Interface mutations in a minibinder designed against a bacterial DUF985 protein

The starting design was a 69-residue minibinder modelled with two helices, two strands and a loop facing a bacterial DUF985 domain-containing protein. All structures and effects on binding described here were computed, and none was measured.

Target sequence: MMQDLIRQLDLRPHPEGGHYRETLRLPPGSDGRSRMTAILFLLGPGERSHWHRVDAAELWLWHAGAPLTLAIADEPPLRLGANVTAGERPQALVPADAWQAAWAEQGWALVSCVVAPGFDFAGFELAPPDWQPRG

Starting design: QEKTPEELAKEYARLYMRLQNAEDKGDEDEQAEAAKDLIELAYEISKKGYRVRFEKKDGKPVFTVEKRQ

In silico complex, binder last:
Amino acid sequence: MMQDLIRQLDLRPHPEGGHYRETLRLPPGSDGRSRMTAILFLLGPGERSHWHRVDAAELWLWHAGAPLTLAIADEPPLRLGANVTAGERPQALVPADAWQAAWAEQGWALVSCVVAPGFDFAGFELAPPDWQPRG
Amino acid sequence: QEKTPEELAKEYARLYMRLQNAEDKGDEDEQAEAAKDLIELAYEISKKGYRVRFEKKDGKPVFTVEKRQ
Repeated sequence: MMQDLIRQLDLRPHPEGGHYRETLRLPPGSDGRSRMTAILFLLGPGERSHWHRVDAAELWLWHAGAPLTLAIADEPPLRLGANVTAGERPQALVPADAWQAAWAEQGWALVSCVVAPGFDFAGFELAPPDWQPRG
Repeated sequence: QEKTPEELAKEYARLYMRLQNAEDKGDEDEQAEAAKDLIELAYEISKKGYRVRFEKKDGKPVFTVEKRQ
């Protein structure tokens, strides 16, 4: 299943784990920064998006697979998924400058990550490997 | 031996410009390679207890690497 998704969606390996592809980059606005970017992101068991933050709001949208755990700052983690009556959310917003991490525990998960204004490495910070937010 | 914060900042800036050029040209393979290298360098910087700081001076990007607070 994952191998077919990687091939069909033309996903590339992410250095920290998982597979992704940028699918959208809107033209820049008056400040020279893209107005919005989107990626498809596929995480398998044991793979994660390590603690990081960006200087723009990021919307996570769950598409398929198992629920995905998303942690924002020091808040209790939430679960992205289709089972709304069980408390899963189909989408969740990470505010600009908030630390975030995500991981798949029960099986693979396919999501989109949309960043507005668009993702820029100038506003990106990756936490050290053993770092966690104060809780 | 060990890269200094100044050397790390210069390398980050170089990779950032490489990525910008690839995006301007629509070169998806080069975009992916530059992004990969930036993430790996960001990880190295973070492992040393540093962070990358960005600002614009006279419309130009300036990167510095400093100790994380």

Binder residues Tyr16 and Leu19 of helix 1 and Ala35, Leu38 and Ile39 of helix 2 surrounded Phe121, in a target loop. Helix 2 ran from target Arg12 past Pro15 to Leu126 and Pro129, while the strands set Phe54 and Phe63 against target Ala122. Binder Glu23, Asp29 and Arg68 formed salt bridges with target Arg25, Arg12 and Glu125, respectively. Each round was built on and compared with the working design, meaning the best design up to that point.

Round 1 introduced Ala32Arg/Phe54Trp. Ala32, in helix 2, had rested against target Arg12, and Phe54, in strand 1, against target Ala122. Predicted binding was much weaker, and both mutations were dropped. Trp54 gained a hydrogen bond to the Ala122 backbone, but Arg32 placed a positive charge beside Arg12, whose salt bridge with binder Asp29 disappeared. Repulsion was a plausible cause, although the larger ring at position 54 could also have contributed.

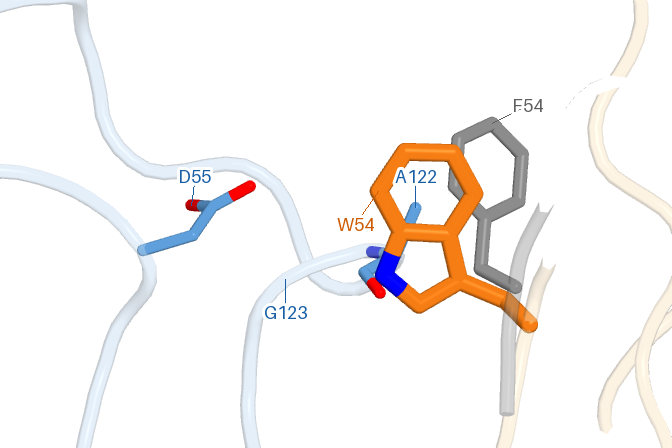
Phe54Trp beside target Asp55, Ala122 and Gly123, with the old side chain in gray, the new one in orange and target residues in blue. Dashes in these pictures mark polar contacts in a single prediction; the description keeps to bonds found in a majority of the models.

Round 2 tested Ser46Glu/Arg68Lys. Ser46 of helix 2 and the loop residue Arg68 had both hydrogen-bonded to the backbone of target Leu126, and Arg68 also met target Glu125 and Pro128. The variant was discarded with far weaker predicted binding. It could not be placed reliably on the target. Glutamate may have been repelled by Glu125, and lysine may have been unable to bridge a side chain and the backbone as arginine had.

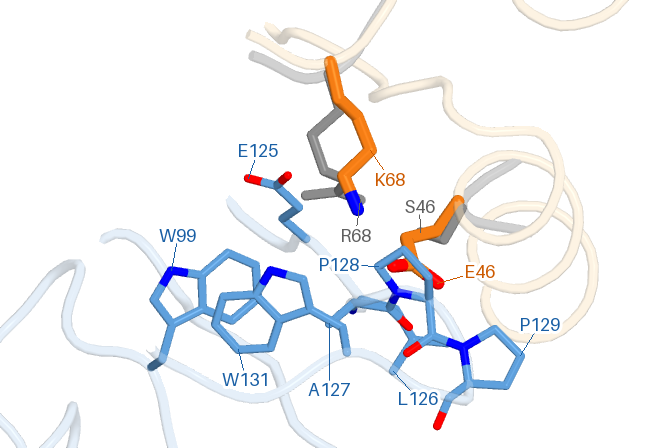
Ser46Glu/Arg68Lys laid onto the earlier design's pose, near target Trp99, Glu125, Leu126 and Pro128.

In round 3, Glu23Asn/Ala35Leu/Phe63Leu altered the helix 1 partner of target Arg25, a helix 2 neighbour of target Phe121 and a strand 2 contact with target Ala122. Predicted binding weakened, so the starting design stayed. Asn23 still touched Arg25 but made no salt bridge, and Leu63 had no lasting contact with the target. These losses may have outweighed any benefit from Leu35 reaching target Tyr20.

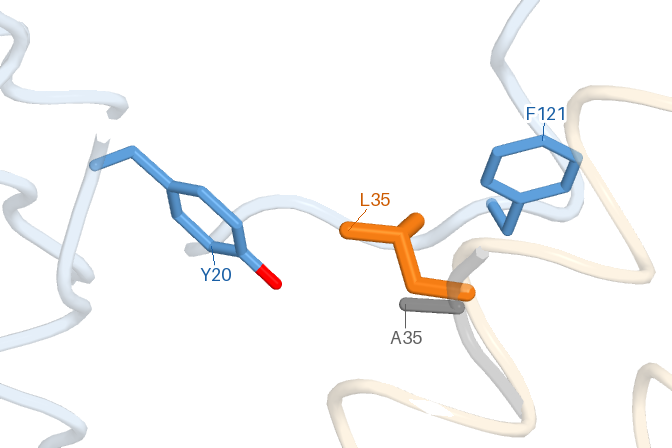
Ala35Leu with target Tyr20 and Phe121.

Round 4 combined Leu19Gln/Ser46Phe, replacing a leucine that lay against target Phe121 and the serine bonded to target Leu126. Predicted binding was far weaker, and neither mutation was kept. No dependable arrangement of the complex emerged. A polar amide beside the Phe121 ring, crowding at position 46, or both could have been responsible.

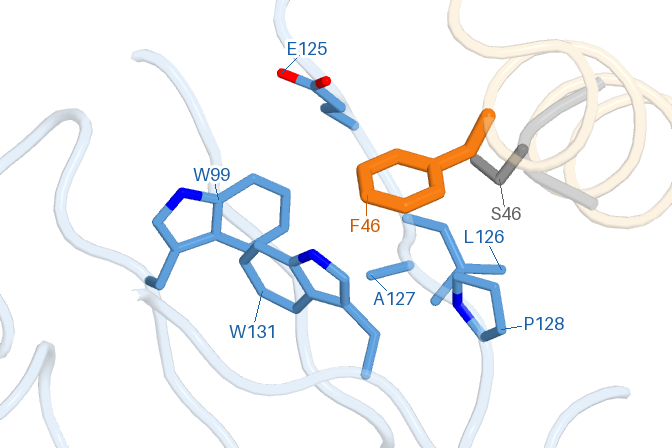
Ser46Phe among target Trp99, Glu125, Leu126, Ala127, Pro128 and Trp131.

Round 5 made the single mutation Tyr12Met in helix 1, where tyrosine had hydrogen-bonded to the backbone of target Phe121. This gave much weaker predicted binding, and tyrosine was retained. The binder's position on the target became uncertain. Methionine lacks both the hydroxyl and the rigid ring, so this round alone could not show which mattered.

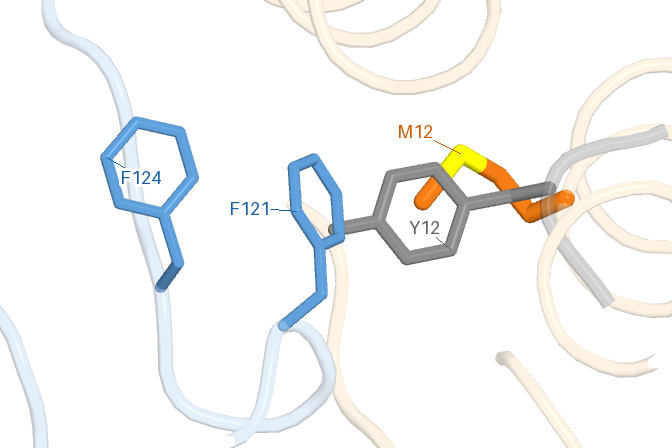
Tyr12Met near target Phe121 and Phe124.

Glu28Leu/Leu38Ala followed in round 6, both in helix 2. Glu28 had only grazed target Arg12, whereas Leu38 sat against target Phe121. With predicted binding much weaker, the pair was set aside. The model settled on no clear binding mode. Shortening Leu38 may have opened a gap beside Phe121, though its effect could not be separated from that of Glu28Leu.

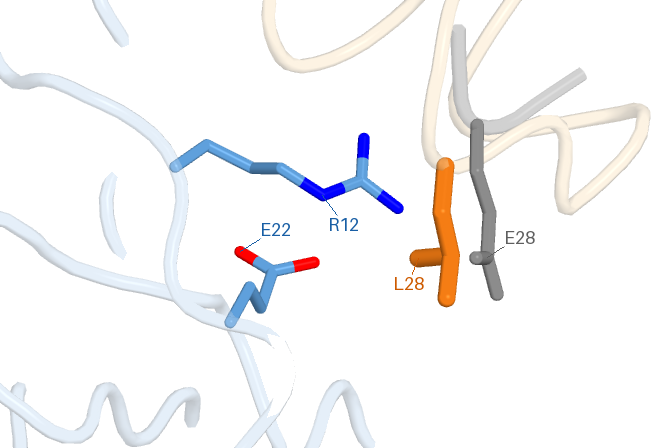
Glu28Leu with target Arg12 and Glu22.

Round 7 tested Ser46Asp alone, again replacing the hydroxyl bonded to the backbone of target Leu126. Predicted binding proved far weaker, and the working design was unchanged. No trustworthy complex was obtained. A carboxylate cannot donate a hydrogen bond, is costly to remove from water and would lie near target Glu125, which suggested that negative charge suited this site poorly.

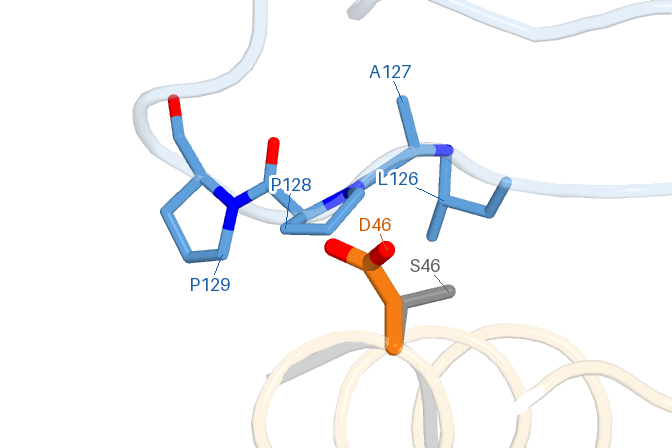
Ser46Asp laid onto the earlier design's pose, beside target Leu126, Ala127, Pro128 and Pro129.

Round 8 introduced Tyr16Arg/Glu28Tyr. Tyr16 had hydrogen-bonded to target Asp120 and lain across Asp120, Phe121 and Ala122, while Glu28 was at the fringe of target Arg12. The result was much weaker predicted binding, and both were rejected. The variant had no well-defined placement. Arginine could in principle pair with Asp120, but probably could not cover the loop as the ring had. Losing Glu28 may have added to the cost.

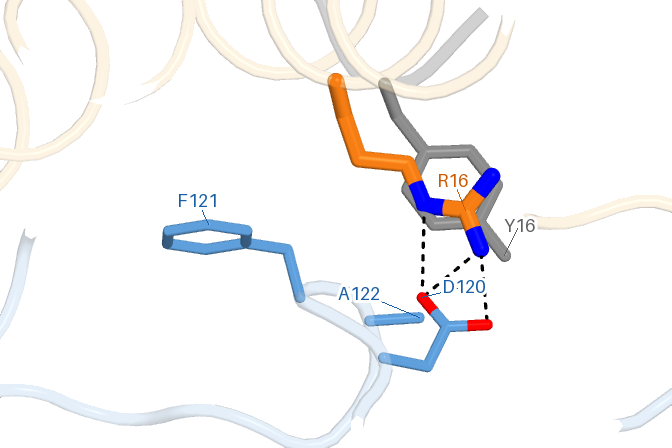
Tyr16Arg against target Asp120, Phe121 and Ala122.

In round 9, Lys36Ala/Ser46Ala shortened two helix 2 residues, one touching target Pro15 and the other bonded to target Leu126. Predicted binding was stronger, and this variant became the working design. Ala36 kept the Pro15 contact, while Ala46 only brushed target Leu126, Ala127 and Pro128. The serine hydrogen bond was therefore dispensable here. Alanine favours helices and carries no polar group to bury, which may have helped at either site.

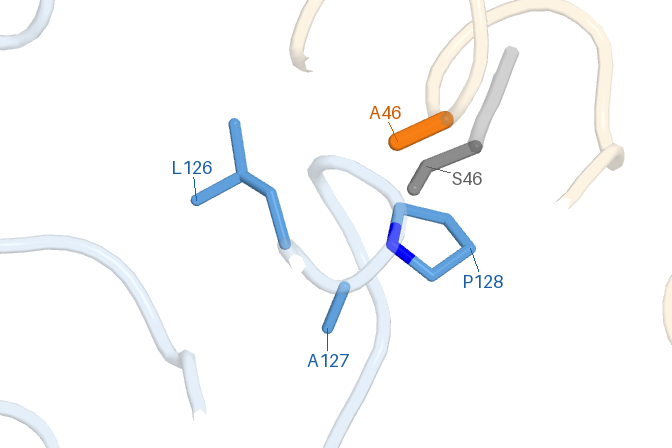
Ser46Ala beside target Leu126, Ala127 and Pro128.

Round 10 tested Leu19Val/Lys47Ala/Arg51Lys. Leu19 had contacted target Phe121, and Lys47 of helix 2 had contacted target Pro129. Arg51, in strand 1, had touched target Glu125 while lying near the similarly charged target Arg53. Predicted binding strengthened, and all three mutations were carried forward. Val19 and Ala47 kept their partners, and Lys51 left Glu125 but stayed near Arg53. Binder Tyr43 shifted from Pro129 to target His50. Smaller side chains may have let the binder settle more comfortably, but no single mutation could be credited.

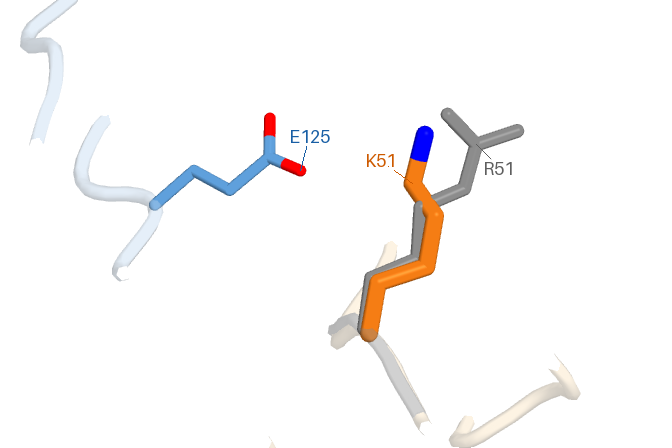
Arg51Lys with target Glu125.

Round 11 made Ala46Asn, where alanine had lightly touched the target stretch from Leu126 to Pro129. Predicted binding was essentially unchanged, and alanine stayed. Asn46 pressed against Leu126 and Pro129 and hydrogen-bonded to the Ala127 backbone, while binder Ile39 and Tyr43 gained contacts. However, binder Tyr12 and Val19 lost their interactions with target Phe121, and Asp29 lost its salt bridge, so gains and losses apparently cancelled. Tolerance of asparagine suggested that the similarly sized aspartate had suffered from its charge.

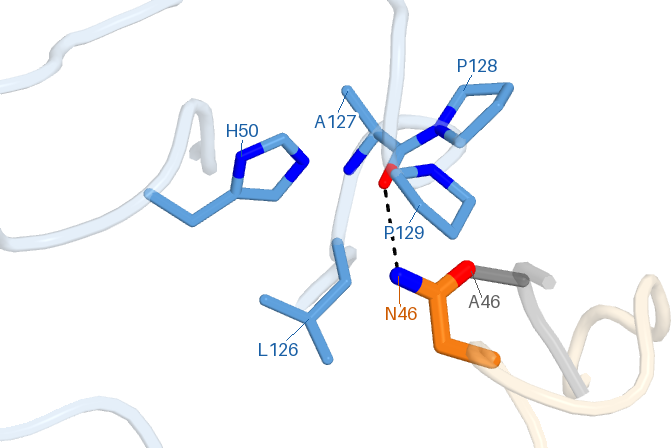
Ala46Asn with target His50 and Leu126 through Pro129.

Round 12 combined Gln20Met/Ala35Pro/Leu38Phe. Gln20, in helix 1, had made marginal contact with target Asp120, and the other two residues had flanked target Phe121. Far weaker predicted binding ruled the variant out. Met20 found no stable partner. Pro35 and Phe38 still touched Phe121, but the hydrogen bonds from binder Tyr12 to Phe121 and from binder Gln31 to target Glu22 were lost. Proline may have distorted helix 2, and phenylalanine may have crowded the pocket.

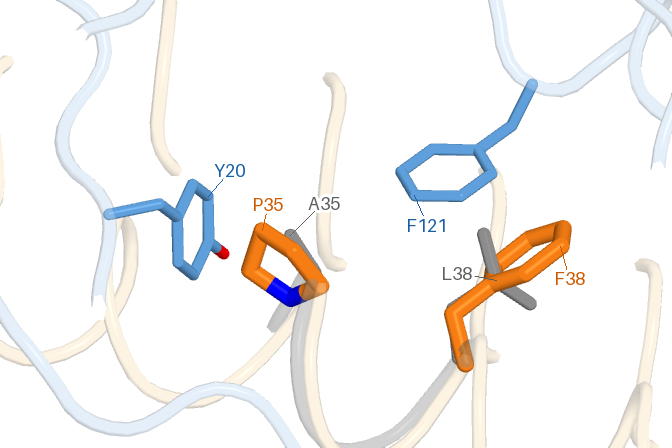
Ala35Pro/Leu38Phe near target Tyr20 and Phe121.

Round 13 introduced Tyr43Gln/Phe54Ile/Arg68Ile. Tyr43 of helix 2 had spanned target Glu16, His50 and Leu126, Phe54 had covered target Ala122, and Arg68 had engaged target Glu125, Leu126 and Pro128. Predicted binding came out weaker, and none was adopted. Gln43 touched target Pro15 and Leu126, Ile54 remained on Ala122, and Ile68 kept only Pro128. Losing the arginine's polar bonds and the tyrosine's broad surface plausibly explained the decline, even though binder Lys51 was no longer close to target Arg53.

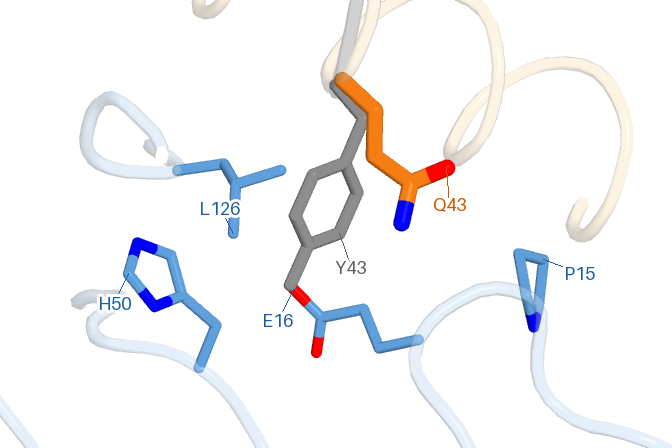
Tyr43Gln among target Pro15, Glu16, His50 and Leu126.

Round 14 examined Glu28Leu by itself, removing the glutamate that scarcely reached target Arg12. Predicted binding was weaker, so Glu28 remained. Leu28 made no persistent target contact, and the contacts did not explain the result. Longer-range attraction between the glutamate and Arg12 was one possibility.

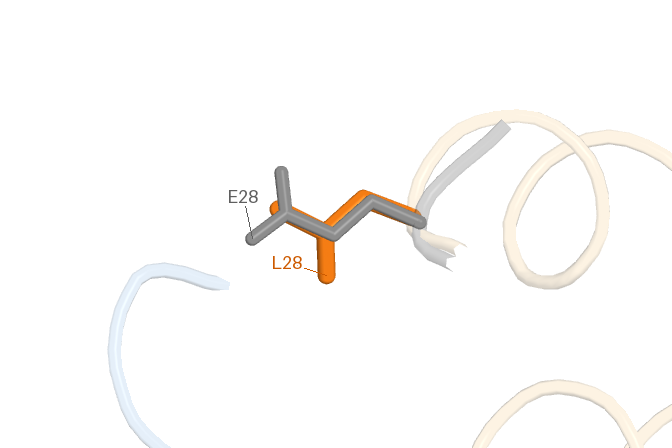
Glu28Leu, with no target residue close enough to be drawn.

In round 15, Tyr12Trp replaced the tyrosine bonded to the backbone of target Phe121. The mutation gave stronger predicted binding and joined the working design. Trp12 lay against Phe121 without that hydrogen bond. Taken with the methionine result, this suggested that a large aromatic ring mattered more here than the hydroxyl.

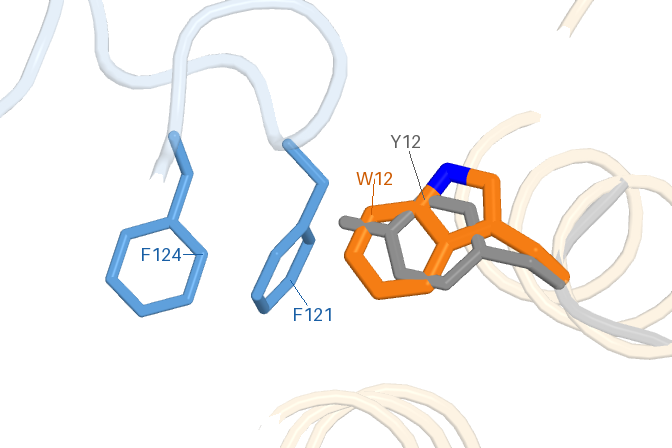
Tyr12Trp near target Phe121 and Phe124.

Round 16 tested Leu38Phe alone, at the helix 2 leucine adjoining target Phe121. Predicted binding became weaker, and leucine was kept. Phe38 still met Phe121, but binder Trp12 no longer did, suggesting that the added ring disturbed the fit of its neighbours in the pocket.

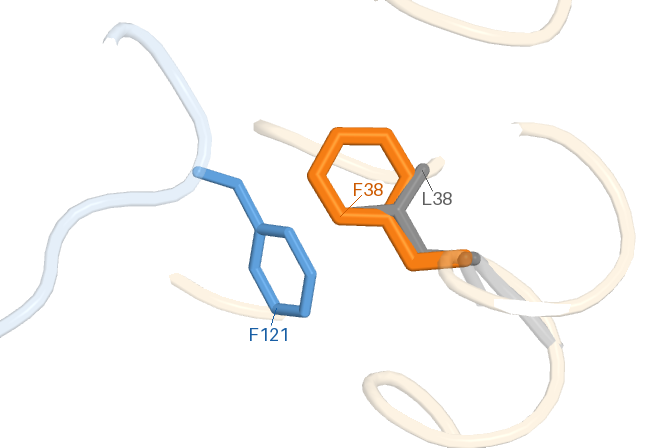
Leu38Phe with target Phe121.

Round 17 made Glu40Leu in helix 2, where glutamate had rested on target Pro15. Predicted binding stayed about the same, and the mutation was not taken up. Leu40 made the same contact, which implied that it depended little on charge.

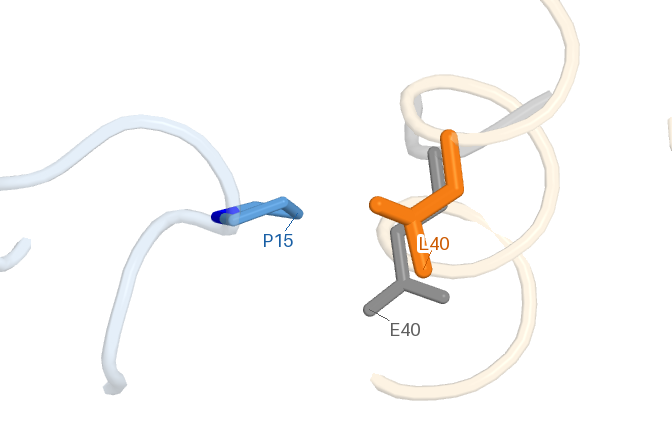
Glu40Leu beside target Pro15.

The best design was the one from round 15, carrying Tyr12Trp/Leu19Val/Lys36Ala/Ser46Ala/Lys47Ala/Arg51Lys. Its predicted binding was much stronger than that of the starting design, and its interface was modelled with confidence.

Final design: QEKTPEELAKEWARLYMRVQNAEDKGDEDEQAEAAADLIELAYEIAAKGYKVRFEKKDGKPVFTVEKRQ

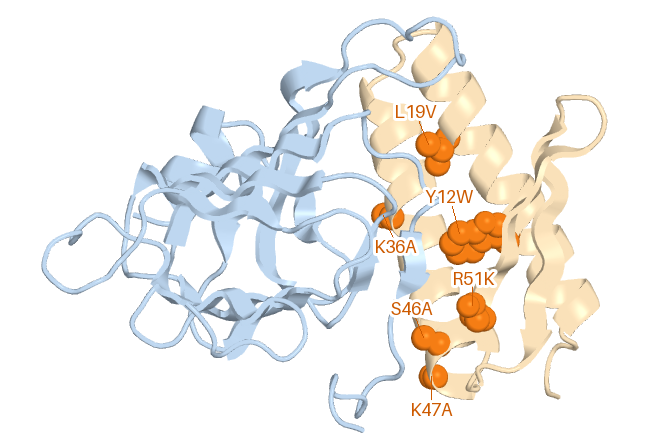
The whole final complex, with the target in pale blue, the binder in pale orange and side chains that differ from the start as orange spheres.

Overall, the predictions favoured a close-fitting hydrophobic pocket around target Phe121. In the binder this meant an aromatic residue at position 12, preferably tryptophan, and leucine at 38, supported by Tyr16, Val19, Ala35 and Ile39. Alanines at 36, 46 and 47 suited the surfaces near target Pro15, Leu126 and Pro129, although they arrived in combinations. The favoured design also kept Tyr43 against target His50 and Leu126, and Phe54 and Phe63 on target Ala122. Around this core, it matched acidic binder residues at 23, 28 and 29 to target Arg25 and Arg12, and Arg68 to target Glu125. Position 40 accepted either glutamate or leucine.

Single mutations argued against methionine at binder position 12, leucine at 28, phenylalanine at 38 and aspartate at 46. With less certainty, because other mutations accompanied them, the predictions also disfavoured a positive charge beside target Arg12, proline within helix 2, glutamate or phenylalanine at 46, loss of the salt bridges, and polar replacements or gaps in the pocket around Phe121.